# Swapping residues in a nanobody against a DUF86 domain-containing protein

The target is a DUF86 domain-containing protein from the Rhizobium/Agrobacterium group.

Target sequence: MSRDLERLLDSLDQMRELALEVDGFLEGITADRFRRDRLTQRAVGMNLVLLGETVSEILKRFPDFAADHPDIAWRELLDLRHHIVAEFATIDPAALWTAATRTIPQLLSQLSMLRQIRAQGE

Starting nanobody, numbered sequentially along the chain: EVQLLESGGGEVQPGGSLRLSCAASGFTISRAAMSWYRQAPGKQREWVSTIYSTGLILYAESVKGRFTISRDNAKNTLYLQMSSLRAEDTAVYYCAAALPGNVEGGPRDPSYYDYWGQGTLVTVKP

Modelled complex:
């Protein structure tokens, strides 16, 4: 297995782990509670920043892979990271909630499909 | 043949409200990232807001709390509700669409969008 392929797979695994952590942070949390829960908002926000950094590295090092998987929300995750970093003091909890409850589960589904294809081909 | 057709621009007094529409044809807006941009005379095109296929919404700081982006998937139409308008909001407003798989450009880079409307003028009187 080439060094580049291992780095790509490690980045995909990191994306999956960060996304799973977000899912765990929200266990038992309602939208109303999340709006009032700054600790959970900060935990979700940090993981979204880290996730967007991982996406940024994939786009930089493996642009052909990203182009081959257009169903993954590369741009949305990247834009979200830049938005959080640039405007973190004024980030809307509703944007964090939508990302955590819509964008993240969709990403986990797509990453799970990639994992199954990889396992079958190996 | 993708088309984006903006409407709803006009003149308004400071503090007033307007609602812009962008009728889309040739694609399904719920599957795209849909954005509003604006361009004031002599300035570069400025990002205003985006709604993603997931329902995630982001706003430029200059319009947060005053503008609301939304979409009606049944009518395949994007909206921008503008309130508390100021003179500095005077611009031509553009609707833009990025279809799934577009990874080109940086955040808020106009080259990221596959399609653009022709624009609708909003004038906020001094």

Every structure and binding outcome here is a computational prediction, and none comes from an experiment.

## 1. Val103Thr

Is predicted binding preserved in the Val103Thr mutant?

No, it is reduced, so the starting design remains the baseline. Val103, in the binder's CDR3 loop, rests against target Leu59 and Trp74. Threonine keeps the backbone hydrogen bond to target Arg75 but loses both packing contacts. The two side chains are similar in shape, which suggests that this greasy patch prefers a methyl group to a hydroxyl.

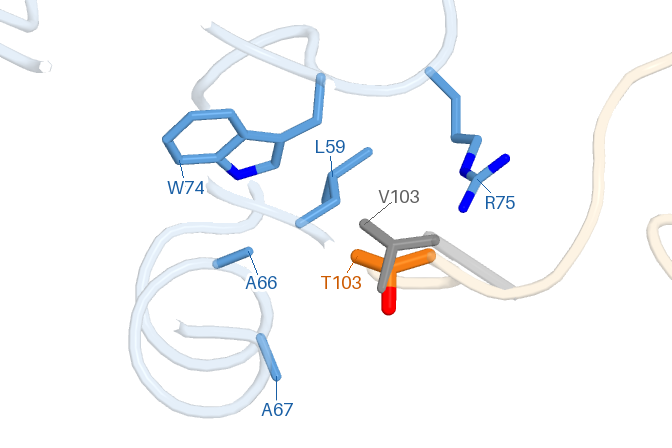
Val103Thr near target Leu59, Trp74 and Arg75, with the old side chain gray, the new one orange and target residues blue. Dashes in these pictures mark polar contacts in a single prediction; a bond that most other predictions lack is treated as absent in the text.

## 2. Leu58Tyr

My colleague and I disagree: is Leu58Tyr predicted to bind more poorly or more strongly than the baseline?

Far more poorly, in the model. Leu58, in the binder's CDR2, lies against target Asp79 and His83, whereas the tyrosine mutant finds no reliable placement on the target. The larger, stiffer ring may not fit against this helix.

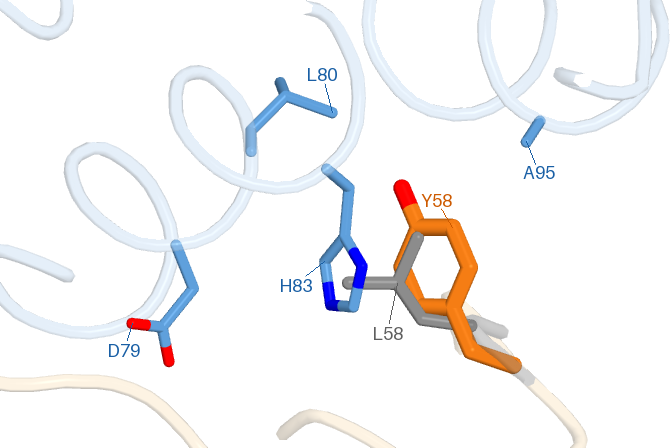
Leu58Tyr with target Asp79, Leu80, His83 and Ala95.

## 3. Gly55Tyr

Would you tell me whether Gly55Tyr is predicted to improve on the baseline?

No, it is a large step backward. Gly55 in CDR2 only grazes target Thr98, yet with tyrosine the complex cannot be modelled with confidence. Glycine allows tight turns and takes little room, so loop strain or crowding could be responsible.

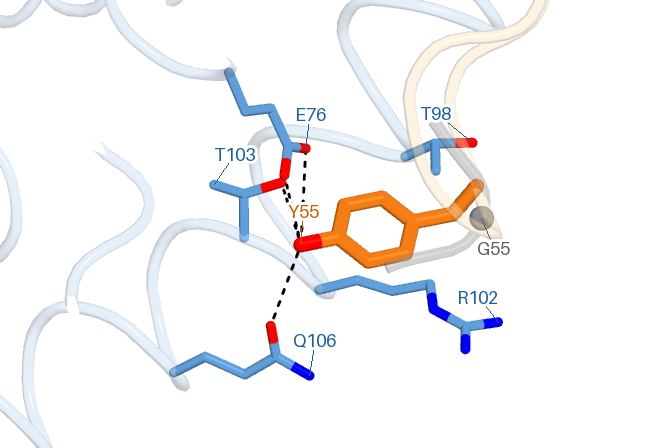
Gly55Tyr with target Glu76, Thr98, Arg102, Thr103 and Gln106.

## 4. Tyr52Phe

Could you say whether Tyr52Phe is a favourable swap for predicted binding?

No, it is very unfavourable. Tyr52 in CDR2 presses against target Glu76 and Asp79 and hydrogen-bonds to Asp79. With phenylalanine, the binder's position becomes uncertain. Since only the hydroxyl is removed, its bond to the target carboxylate is probably an important anchor.

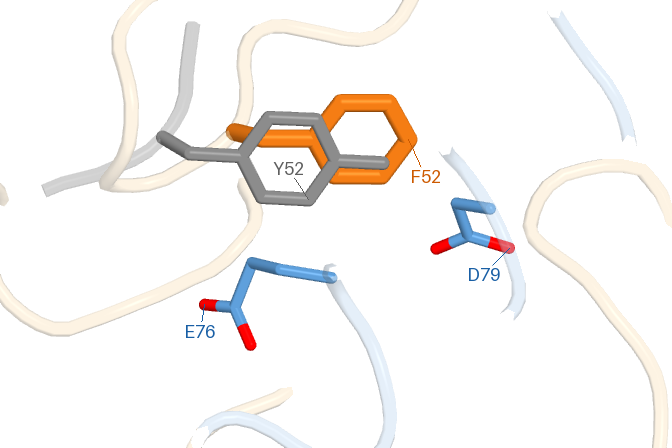
Tyr52Phe with target Glu76 and Asp79.

## 5. Gly101Met

Does predicted binding hold up in the Gly101Met mutant?

No, it falls. Gly101 in CDR3 brushes target Pro70, and the methionine mutant yields no trustworthy arrangement of the two proteins. A long side chain may be hard to accommodate here, though there are no new contacts to confirm that.

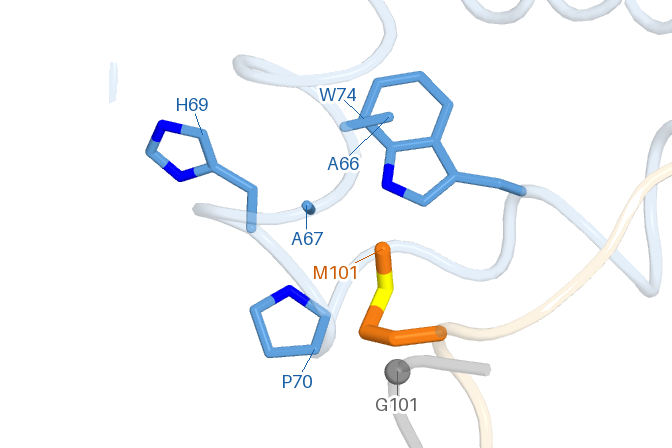
Gly101Met with target Ala66, Ala67, His69, Pro70 and Trp74.

## 6. Leu58Arg

A colleague asks whether Leu58Arg binds worse or better than the baseline. What is your opinion?

It is predicted to bind much worse. Leucine's fit against target Asp79 and His83 gives way to a complex with no dependable geometry. Arginine might seem a natural partner for the nearby aspartate, but this CDR2 site appears to value compact packing above an opposite charge.

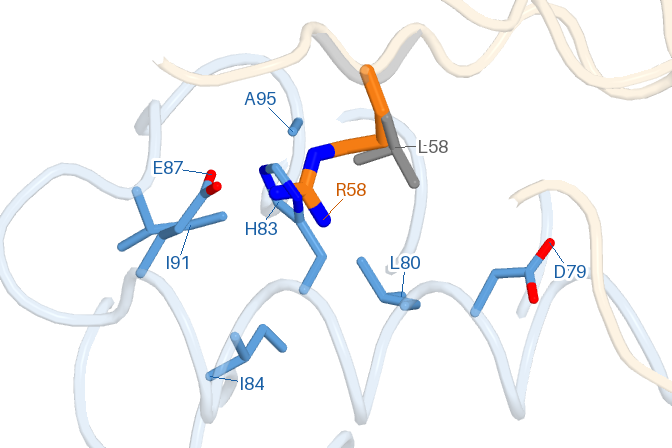
Leu58Arg laid onto the baseline pose, with target Asp79, Leu80, His83 and Glu87.

## 7. Leu58Ser

Is the Leu58Ser mutant expected to be an improvement on the baseline?

No, it is a major setback. Serine offers little surface to replace leucine's contact with target Asp79 and His83, and no convincing binding mode emerges. With aromatic, charged and small polar replacements all faring badly, the position seems to need a medium-sized hydrophobic side chain.

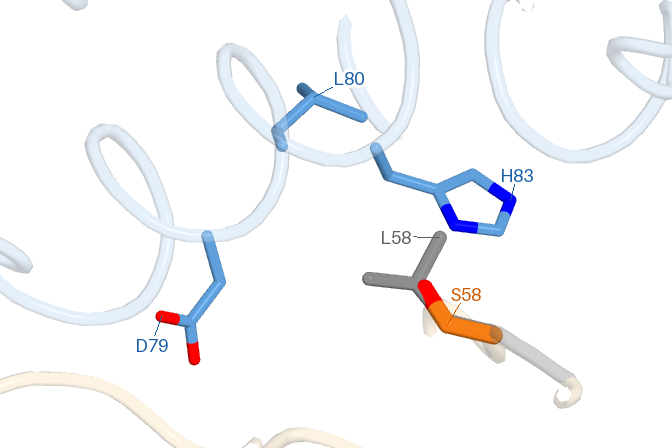
Leu58Ser laid onto the baseline pose, with target Asp79, Leu80 and His83.

## 8. Tyr52Glu

May I ask whether Tyr52Glu is favourable for modelled binding?

No, it is strongly unfavourable. The ring and hydroxyl that meet target Glu76 and Asp79 are gone, and the mutant cannot be placed reliably. Glutamate would probably repel those two acids, although the phenylalanine result suggests that losing the hydrogen-bond donor is damaging enough.

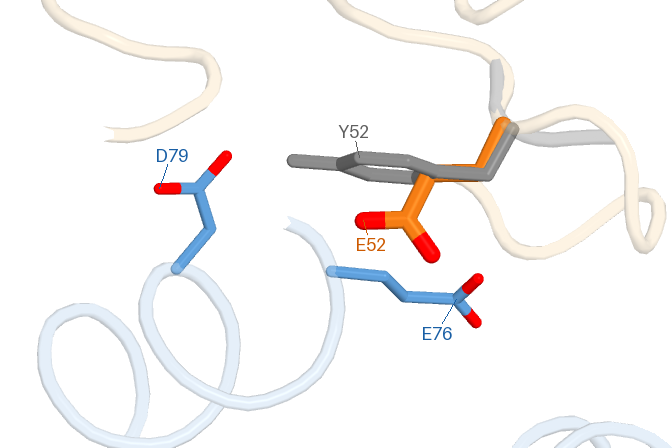
Tyr52Glu laid onto the baseline pose, with target Glu76 and Asp79.

## 9. Thr54Trp

Is computed binding preserved with Thr54Trp?

No, it is greatly reduced. Thr54 in CDR2 nestles against target Glu76 and Thr103, hydrogen-bonds to both, and makes a backbone hydrogen bond to target Arg102. Tryptophan leaves the complex poorly defined. It lacks threonine's hydroxyl and is probably too bulky for this polar niche.

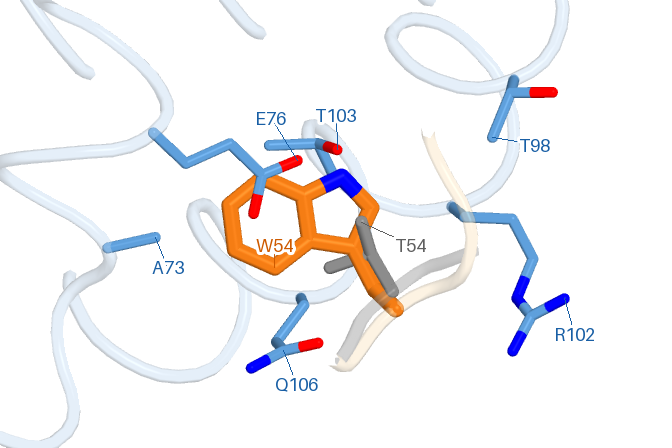
Thr54Trp laid onto the baseline pose, with target Glu76, Arg102 and Thr103.

## 10. Pro100Val

Can you settle a debate with my colleague: does Pro100Val weaken or strengthen predicted binding?

It weakens it. Pro100 in CDR3 skims target Pro70, while valine makes no lasting contact. Elsewhere, binder Thr54 loses its backbone hydrogen bond to target Arg102. Proline restricts the backbone, so its role may be to hold the loop in shape.

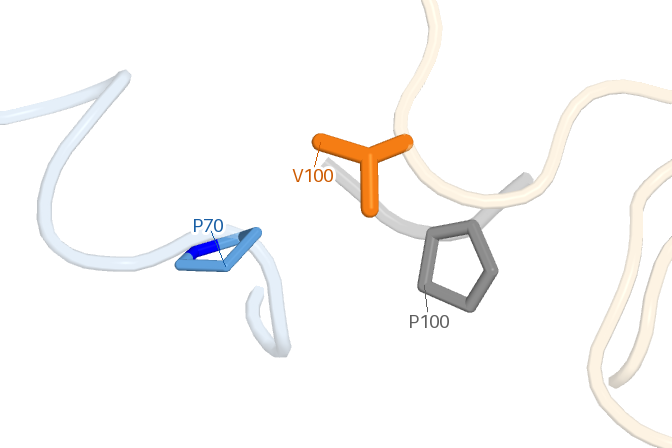
Pro100Val with target Pro70.

## 11. Leu56Asn

Would you let me know whether Leu56Asn is predicted to improve on the baseline?

No, it falls far behind. Leu56 in CDR2 sits among target Glu76, Leu80, Ala95 and Thr98, bridging two helical stretches. The asparagine mutant has no well-supported position on the target. Its amide is close to leucine in size but costly to remove from water, which probably makes it a poor match for this largely nonpolar pocket.

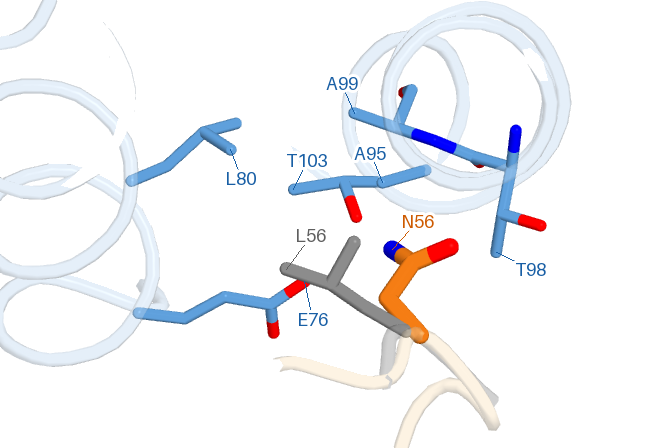
Leu56Asn laid onto the baseline pose, with target Glu76, Leu80, Ala95 and Thr98.

## 12. Pro100Lys

Could you say whether Pro100Lys favours predicted binding?

No, it is unfavourable. Proline's light touch on target Pro70 disappears, and lysine finds no stable partner. Binder Tyr112 gains a hydrogen bond to target Asp79, so the contacts alone do not explain the decline. As with valine, the cost may lie in losing proline's hold on the shape of CDR3.

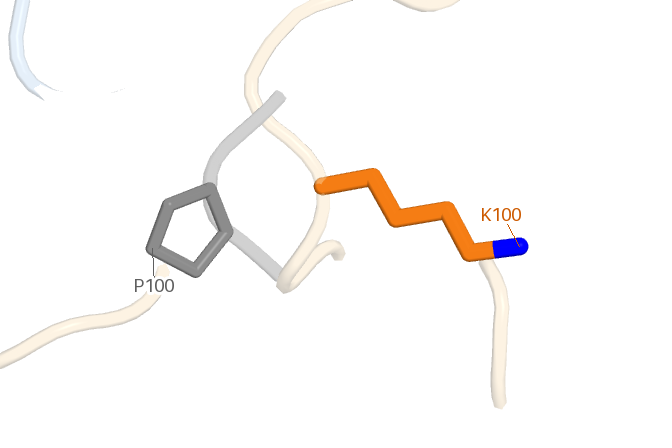
Pro100Lys, with the old binder laid onto the new pose and no target residue close enough to draw.

## 13. Pro107Asp

Is predicted binding preserved in the Pro107Asp mutant?

It is preserved and improved, and this mutant becomes the baseline. Pro107 in CDR3 leans on target His82. Aspartate keeps that contact and adds a hydrogen bond to the histidine, which proline's side chain cannot make, though it also brings a negative charge near target Asp79.

The bonds around target Arg75 change too. Binder Asn102 gains a hydrogen bond to it and Tyr112 gains a backbone one, while binder Val103 and Gly105 lose their backbone bonds to it. The new interactions plausibly outweigh these losses and the repulsion.

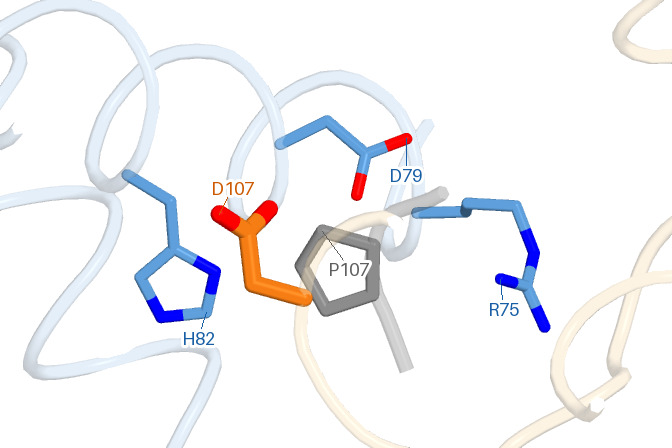
Pro107Asp with target Arg75, Asp79 and His82.

## 14. Gly101Ser

My colleague wonders whether adding Gly101Ser makes binding poorer or stronger. What do you think?

It is predicted to be stronger, so the baseline now carries both Pro107Asp and Gly101Ser. Glycine at this CDR3 position lightly touches target Ala67 and Pro70. Serine has no persistent target contact, and binder Asn102 loses its hydrogen bond to target Arg75, so the contacts do not account for the gain. A small polar side chain might steady the loop where methionine is too large.

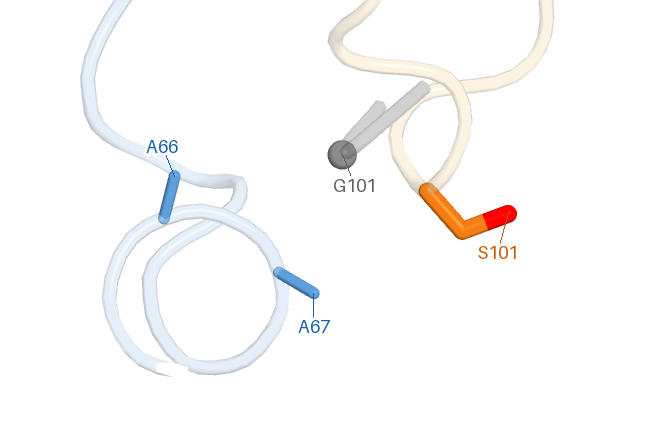
Gly101Ser with target Ala66 and Ala67.

## 15. Leu99Lys

Would you tell me whether Leu99Lys is expected to improve on this baseline?

No, it is a large step backward, and the swap is dropped. Neither leucine nor lysine at this CDR3 position stays in contact with the target. Even so, two backbone hydrogen bonds vanish, from binder Gly106 to target Asp79 and from binder Tyr112 to target Arg75. Leucine may support the loop from within, a job for which charged lysine is poorly suited.

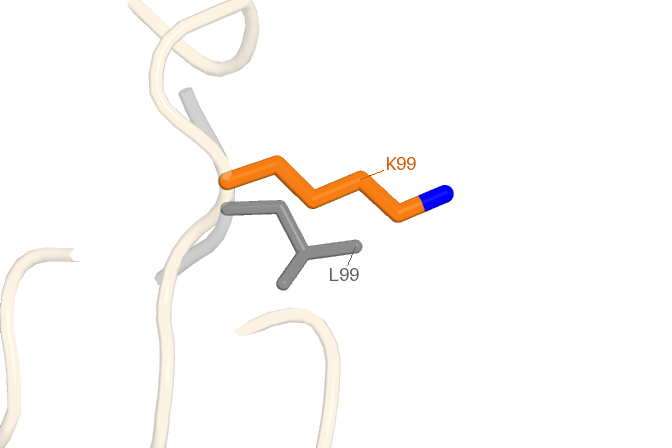
Leu99Lys, with no target residue close enough to draw.

## Which design comes out best?

The best design carries Gly101Ser and Pro107Asp. It is predicted to bind far better than the starting nanobody, and its interface is modelled with confidence.

Final sequence: EVQLLESGGGEVQPGGSLRLSCAASGFTISRAAMSWYRQAPGKQREWVSTIYSTGLILYAESVKGRFTISRDNAKNTLYLQMSSLRAEDTAVYYCAAALPSNVEGGDRDPSYYDYWGQGTLVTVKP

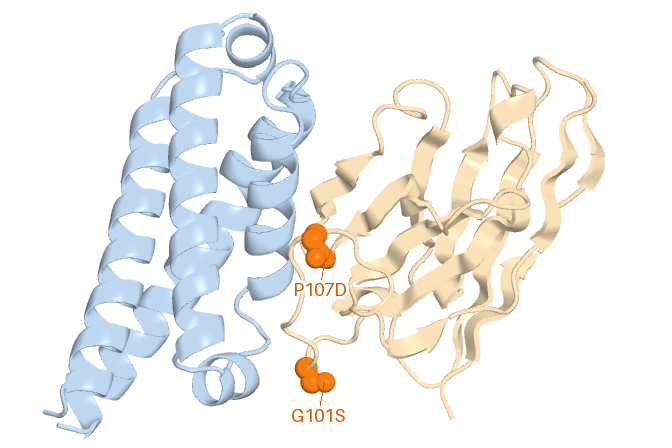
The whole final complex, with the target pale blue, the binder pale orange and the side chains from Gly101Ser and Pro107Asp as orange spheres.

## What does this target want from a binder?

The predictions favour keeping CDR2 closely fitted to the target's helices. Binder position 52 needs tyrosine's hydroxyl for target Asp79, and position 54 suits a small hydrogen-bonding side chain beside target Glu76. Leucines suit position 56, in the pocket around target Leu80 and Ala95, and position 58, against target His83.

In CDR3, they favour a nonpolar Val103 against target Leu59 and Trp74, and a loop shape that allows backbone hydrogen bonds to target Arg75 and Asp79. Binder Leu99, Pro100 and Ser101 are preferred despite little direct contact. Aspartate is preferred to proline at 107, although its bond to target His82 does not persist in the final model.

The predictions argue against bulk at binder positions 54, 55, 58 and 101, polar replacements for the hydrophobic residues at 56, 58, 99 and 103, and loss of the Tyr52 hydroxyl. A loop residue that hardly meets the target should not be assumed free to change.